Reshaping a helical minibinder for a DUF3785 protein

The target is a DUF3785 domain-containing protein from Bacillota, possibly just one domain of it: MNFKLENKFSFDGKEYCLNEEKLDYFVNDEINPIEDIDEKKVIEILNNSDNVEFTKAFFDLPCDVCKEGVSEKKKFFDFLGFNFYIYTKNNQYVVSTLDKEYEGMSYNRLQRSGKINGSYIVLINVCRNCGSYSIEIEEFEV

The starting binder has 72 residues: NETRAEEVEEVYLQARRNLRYILRKAPKGEMRERFERYMEFVRKKVPEDVFREAYRRAIAEFEERLAAVLAN

Computed backbone of the complex, before any changes:
């Protein structure tokens, strides 16, 4: 656990900072966006959680900021990834799976109690070389 | 069992990340080839039964999204 309060984490001895300058893009679900979220809220959620752990991911396309691996003609490019879920009521944020309020809860319990009616996955990808990152929010079935 | 189901979910979510990245950034004529190349890379790294289930879910989603992209 190393992301708390400074927008930072470490992986294999390298520090990554998810600040405004490193943000490549943010996508709120283009069809059914969450009305009260932005990239700053997502980072705040990460900062307040003890359960953030980035892990290795590989993409078929390079980082479009630094292009690491292109000159070596690599076919797969190194990223770090993390995901979590946001549950909503009428497209408004209610709780994330990283919030303390979610402990001991589940989508089904919240839905049956009428507290939520929507579910989204939040995907965070970080270039392992330059630290450029993206956040994508997409409605995720249940 | 639960361990295998967790492996399938992890592999599927990584494939989903990749197909979304391809569909956002790759030229339209290269999207299918790149997705299949990525999935072949994944096949070499996971047990076959995990791969088959994750691939089944990922390819279904990829084809649906690709059709939408190509219709525009």
């Amino acid at each position: 656990m190393n992301f708390k309060l400074e927008n930072k984490f470490s992986f294999d001895g390298k520090e990554y900072c998810l600040n405004e300058e490193k943000l490549d893009y943010f996508v709120n679900d283009e069809i059914n966006p969450i009305e009260d979220i932005d990239e700053k809220k997502v980072i705040e959620i990460l900062n307040n959680s003890d359960n953030v752990e980035f892990t290795k991911a590989f993409f078929d396309l390079p980082c479009d900021v630094c292009k690491e691996g292109v000159s070596e003609k690599k076919k797969f490019f190194d990223f770090l990834g993390f995901n979590f879920y946001i549950y909503t009521k009428n497209n408004q944020y209610v709780v994330s799976t990283l919030d303390k309020e979610y402990e001991g809860m589940s989508y089904n319990r919240l839905q049956r109690s009428g507290k939520i009616n929507g579910s989204y996955i939040v995907l965070i990808n970080v270039c392992r070389n330059c630290g450029s990152y993206s956040i994508e929010i997409e409605e995720f079935e249940v | 069992n639960e361990t295998r189901a967790e492996e399938v979910e992890e592999v599927y979510l990584q494939a989903r990340r990749n197909l979304r990245y391809i569909l956002r950034k790759a030229p339209k004529g290269e999207m299918r080839e790149r997705f299949e190349r990525y999935m072949e890379f994944v096949r070499k790294k996971v047990p076959e039964d995990v791969f088959r289930e994750a691939y089944r879910r990922a390819i279904a989603e990829f084809e649906e999204r690709l059709a939408a992209v190509l219709a525009n």

The site combines hydrophobic target residues (Phe58, Phe59, Leu61, Phe76, Phe140) with acidic ones (Asp60, Asp64, Glu136, Glu138). The binder meets them mainly through its first two helices. All structures and binding outcomes here are computational predictions, and none has been measured. Each trial edits the current lead, initially the starting binder.

1. Do Arg16Gln and Arg65His outperform the current lead? Result: No, predicted binding is weaker. The binder's Arg16, in helix 1, and Arg65, in helix 3, both form salt bridges with target Glu138, and Arg16 also touches Phe140. The variant has no reliable pose, but losing both charges beside that acid is a plausible cause.

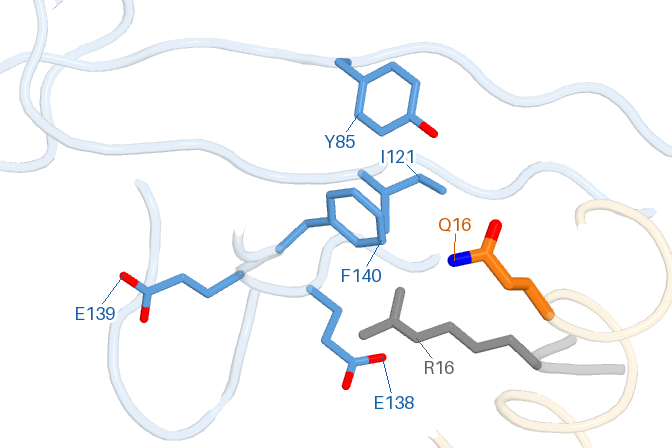
Arg16Gln near target Glu138 and Phe140, with the old side chain gray, the new one orange and target residues blue. In every panel, a dashed line is a polar contact in that particular model; a bond that most other predictions lack is treated as absent in the text.

2. Could Leu13Met and Arg24Pro boost binding? Result: No, they likely reduce it sharply. In helix 1, Leu13 rests on target Phe140, while Arg24 lies against Tyr25 and pairs with Glu136. The variant cannot be placed with confidence. Proline removes the charge and tends to disrupt helices, making it the likelier culprit.

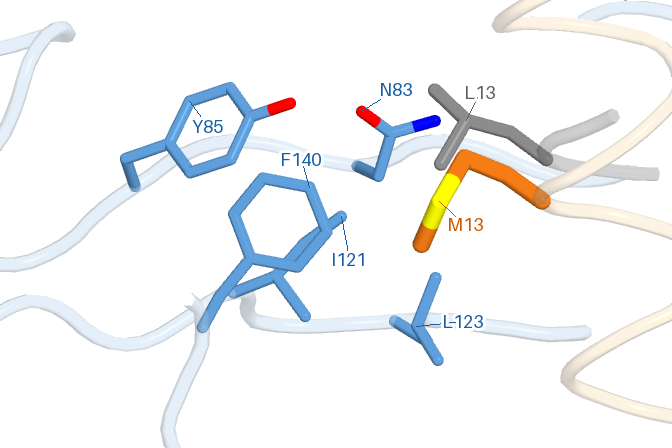
Leu13Met near target Ile121, Leu123 and Phe140.

3. Does binding go down after Arg16Tyr and Tyr21Arg? Result: No, predicted binding rises greatly, and this becomes the current lead. Tyr16 trades the salt bridge to target Glu138 for a hydrogen bond, keeps Phe140 and adds Leu123. Arg21, also in helix 1, keeps Phe59, reaches Phe79 and hydrogen-bonds to the Leu61 backbone as well as that of Pro62. Broader hydrophobic coverage may help, though neither edit can be credited alone.

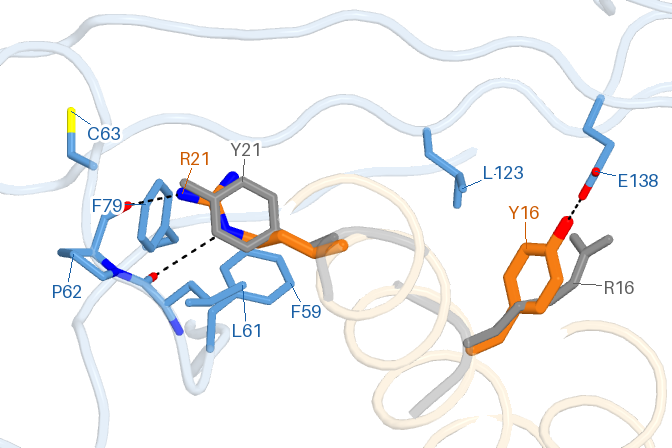
Tyr21Arg and Arg16Tyr with target Phe59, Leu61, Pro62, Phe79, Leu123 and Glu138.

4. Does the variant with Tyr12Asn, Asn18Val and Arg37Leu lose affinity? Result: Yes, the predicted loss is large. In helix 1, Asn12 loses tyrosine's faint contact with target Phe140, and Val18 sits on Phe59 as asparagine did. In helix 2, Leu37 removes a like charge near target Lys75 but only grazes Phe76. These modest changes do not readily explain the drop.

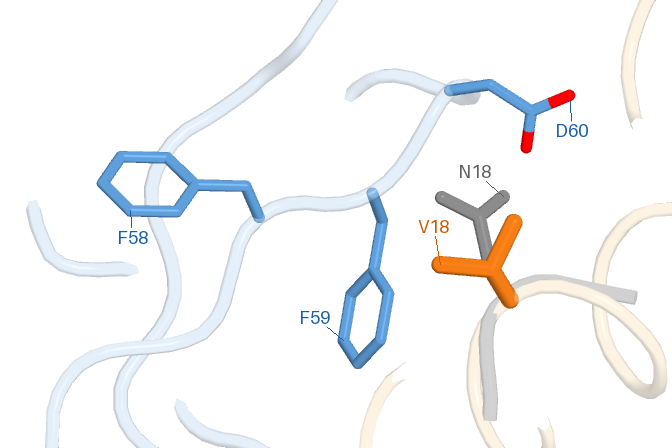
Asn18Val beside target Phe58, Phe59 and Asp60.

5. Do Leu13Ile, Arg20Glu and Ala26Met outperform the current lead? Result: No, modelled binding is far weaker. The binder's Leu13 and loop residue Ala26 touch the target only lightly, whereas Arg20, in helix 1, bridges target Glu136 and Glu138. No dependable pose emerges, but a glutamate between those acids would probably be repelled.

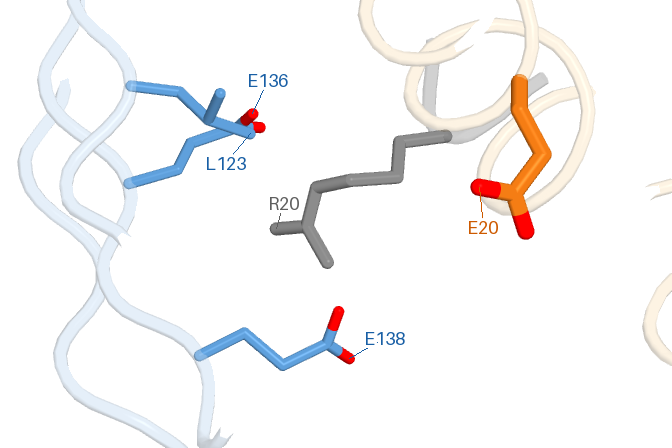
Arg20Glu, laid onto the earlier pose, with target Leu123, Glu136 and Glu138.

6. Could Leu13Ala, Arg34Gln and Phe41Tyr boost binding? Result: No, a steep fall is predicted. In helix 2, Arg34 forms a salt bridge with target Asp60, and Phe41 nestles against Phe58 and Phe76. The edits remove that charge, add a hydroxyl at a hydrophobic patch and shorten binder residue 13. With the pose uncertain, any of them could contribute.

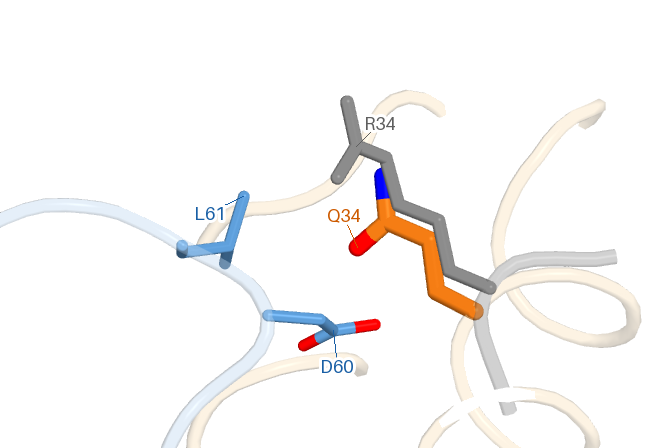
Arg34Gln beside target Asp60 and Leu61.

7. Does binding go down after Arg20Met, Arg21Val and Ala26Val? Result: Yes, predicted binding drops heavily. The model finds no convincing placement. Methionine cannot reproduce Arg20's salt bridges to target Glu136 and Glu138, and valine's side chain cannot make Arg21's hydrogen bonds to the Leu61 and Pro62 backbone. Both losses probably matter.

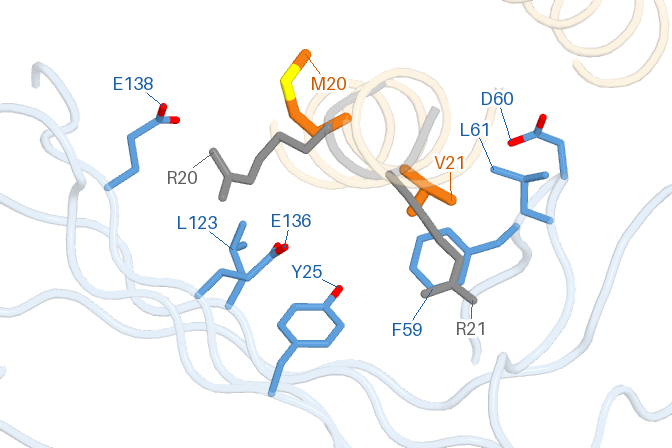
Arg21Val and Arg20Met, laid onto the earlier pose, with target Phe59, Leu61, Glu136 and Glu138.

8. Does the variant with Glu7Leu, Tyr16Leu and Tyr38Ala lose affinity? Result: No, it gains predicted affinity and becomes the current lead. Leu16 keeps only target Leu123, Ala38 in helix 2 largely releases Phe76, and binder position 7 has no lasting contact either way. However, the binder's Glu9, Tyr12 and Leu13 now engage target Tyr85, Phe140 and Ile121, respectively. Smaller side chains may let helix 1 settle better.

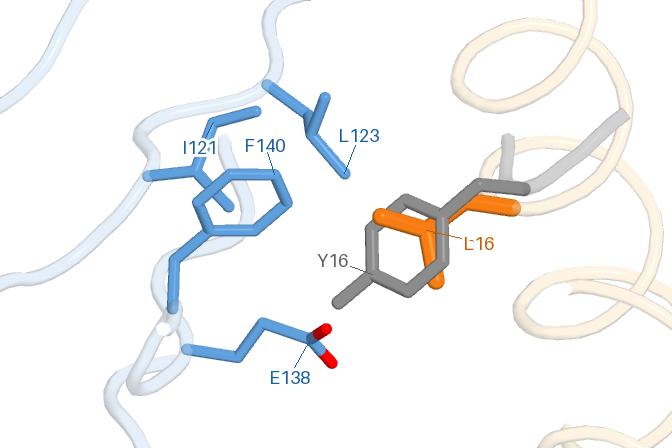
Tyr16Leu near target Ile121, Leu123, Glu138 and Phe140.

9. Do Leu16Glu, Arg24Val and Arg65Glu outperform the current lead? Result: No, computed binding is much weaker. In the lead, Leu16 covers target Leu123, Arg24 leans on Tyr25 and Arg65 pairs with Glu138. The variant's pose is unresolved, but two new acids near Glu138 probably suit this surface poorly.

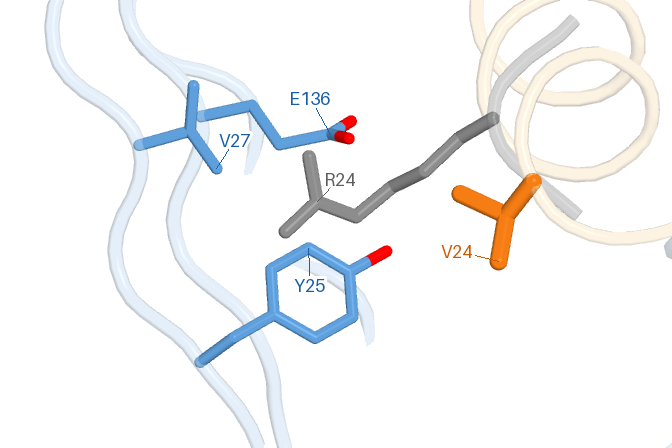
Arg24Val, laid onto the earlier pose, with target Tyr25, Val27 and Glu136.

10. Could Arg21Lys and Ala26Gly boost binding? Result: No, they likely weaken it greatly, and no reliable pose is found. Lysine keeps the charge but lacks the broad, flat group with which Arg21 can bond to the backbone of target Leu61 and Pro62. Glycine may also loosen the binder's loop, where Ala26 brushes target Leu61.

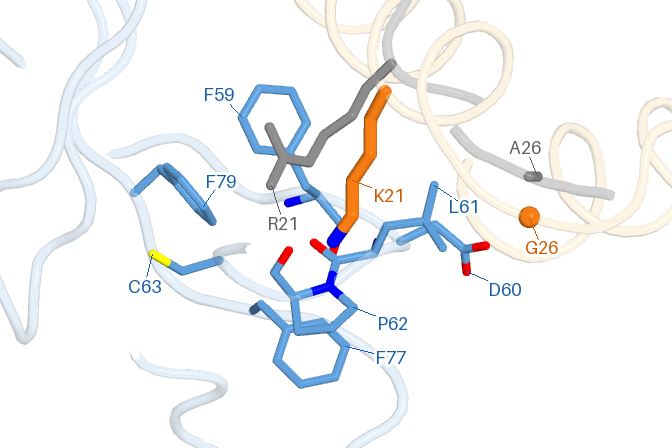
Arg21Lys and Ala26Gly, laid onto the earlier pose, with target Phe59, Leu61 and Pro62.

11. Does binding go down after Arg34Leu and Arg65His? Result: Yes, the predicted decline is large. Leu34 still contacts target Asp60 and Leu61 but loses the salt bridge and backbone hydrogen bond to Asp60. His65 scarcely reaches target Glu138, so a second salt bridge goes. These polar losses may add up, though their shares are unknown.

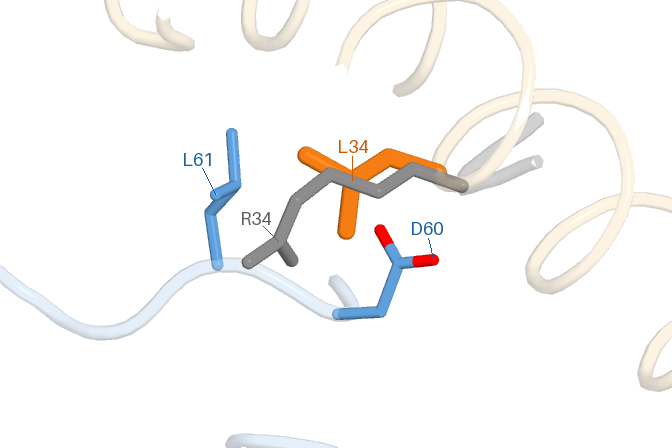
Arg34Leu against target Asp60 and Leu61.

12. Does the variant with Arg20Tyr, Arg21His and Arg65Met lose affinity? Result: Yes, predicted affinity falls sharply. Tyr20 touches target Leu123 and Glu138 but forms no salt bridges, Met65 has no lasting contact, and His21 loses the bond to the Pro62 backbone. The binder shifts, and its Leu13 and Leu16 lose their hydrophobic partners, suggesting that the arginines help hold it in place.

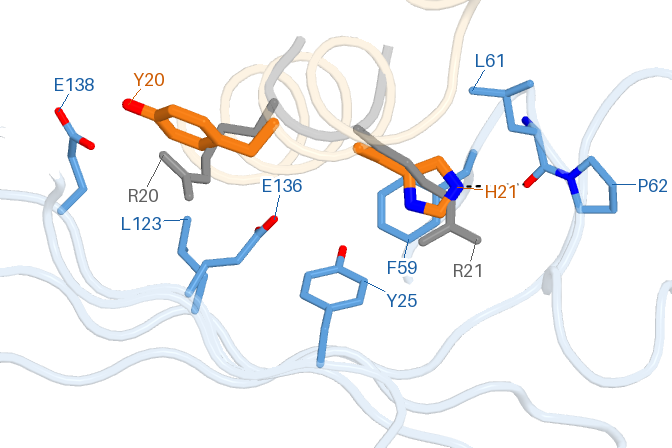
Arg21His and Arg20Tyr with target Phe59, Leu61, Pro62, Leu123, Glu136 and Glu138.

13. Do Arg21Tyr, Gly29Glu and Arg34Tyr outperform the current lead? Result: Yes, predicted binding improves, making this the current lead. The restored Tyr21 lies on target Phe59 and Leu61 and bonds to the Pro62 backbone. Tyr34 covers Asp60 and Leu61 without arginine's salt bridge, so that bridge appears dispensable. Glu29 has no steady target contact, though replacing glycine may stabilize helix 2. The contacts alone do not explain the gain.

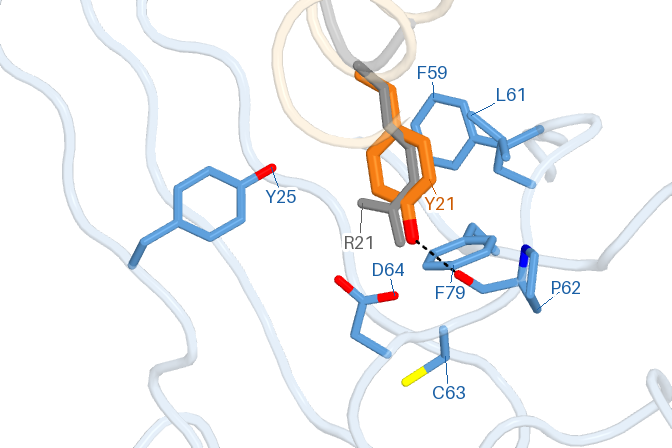
Arg21Tyr with target Phe59, Leu61 and Pro62.

14. Could Gln14Thr, Arg17Phe and Arg24Trp boost binding? Result: No, a large reduction is predicted, with no trustworthy pose. In helix 1, Gln14 bonds to the target's Phe58 backbone and Arg24 rests on Tyr25. Arg17 hydrogen-bonds to target Asn83, Asn125 and the backbone of Phe82 and Ile124. Phenylalanine's ring can make none of those bonds, which is probably the main cost.

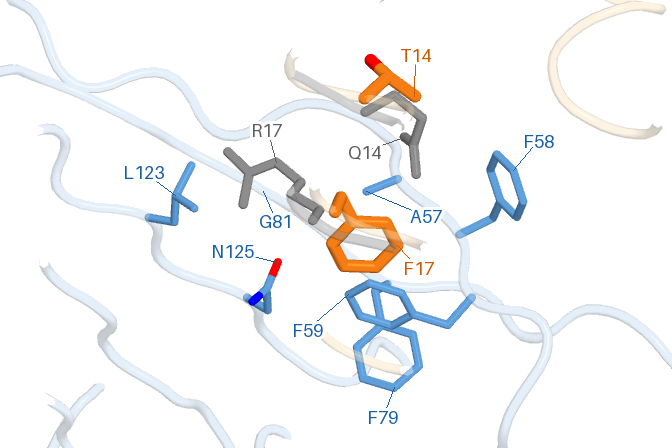
Arg17Phe and Gln14Thr, laid onto the earlier pose, with target Phe58, Phe59, Gly81, Leu123 and Asn125.

15. Does binding go down after Leu16Arg, Lys25Arg and Ala38Phe? Result: Yes, modelled binding is far weaker. Arg16 exchanges target Leu123 for Phe140 and a salt bridge to Glu138. Arg25 keeps lysine's bridge to target Asp64 and adds Asp24, while Phe38 meets Phe58. Yet the binder's Glu9, Tyr12 and Val42 lose contacts, so the added bulk may disturb the fit more than the salt bridges help.

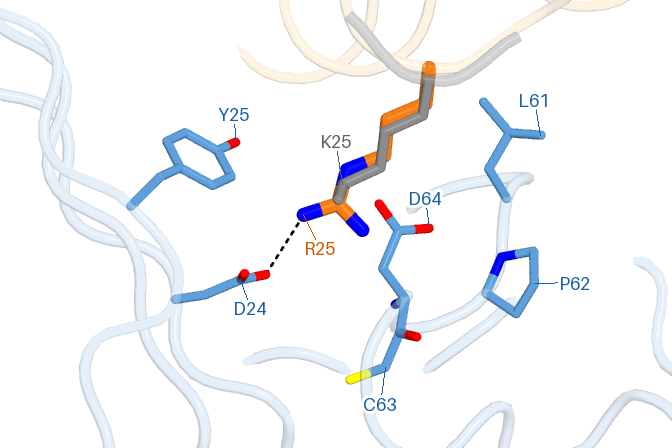
Lys25Arg near target Asp24 and Asp64.

16. Does the variant with Leu16Ala, Arg20Met and Arg24Asn lose affinity? Result: Yes, a large loss is predicted, and the pose is uncertain. Alanine and asparagine may be too short to maintain the contacts with target Leu123 and Tyr25, and methionine again removes the charge facing Glu136 and Glu138.

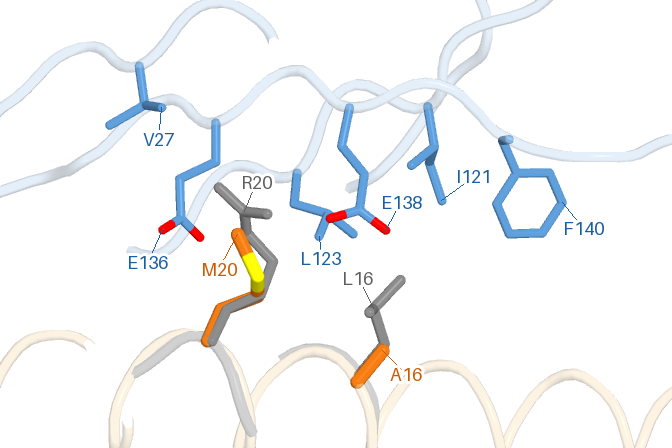
Arg20Met and Leu16Ala, laid onto the earlier pose, with target Leu123, Glu136 and Glu138.

The best design overall comes from trial 13: NETRAELVEEVYLQALRNLRYILRKAPKEEMREYFERAMEFVRKKVPEDVFREAYRRAIAEFEERLAAVLAN

It differs from the start by Glu7Leu, Arg16Leu, Gly29Glu, Arg34Tyr and Tyr38Ala. Its predicted binding is far better, and its interface is modelled with confidence.

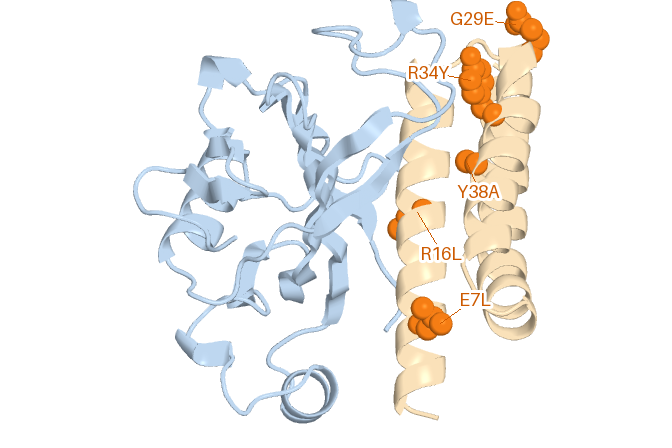
The final complex, with the target pale blue, the binder pale orange and side chains that differ from the start as orange spheres.

What does this target want? The predictions favor a binder whose first helix carries most of the interface, with Arg17 hydrogen-bonding to the target's strands and Arg20 bridging target Glu136 and Glu138, supported by Arg65 from helix 3. They favor leucine or tyrosine at binder position 16, over target Leu123, and tyrosine or arginine at 21, where a long side chain can both cover target Phe59 and bond to the Pro62 backbone.

Around this core, the favored binder keeps Leu13 on target Phe140, Arg24 on Tyr25, Lys25 at Asp64, and Phe41 on Phe58 and Phe76. It has tyrosine or arginine at 34 and a small residue at 38.

The predictions discourage acids facing target Glu136 and Glu138, proline in helix 1, and replacing binder Arg17, Arg20, Arg24 or Arg65. Extra salt bridges alone do not ensure better predicted binding. Because every trial combines edits, these preferences for individual positions remain inferences.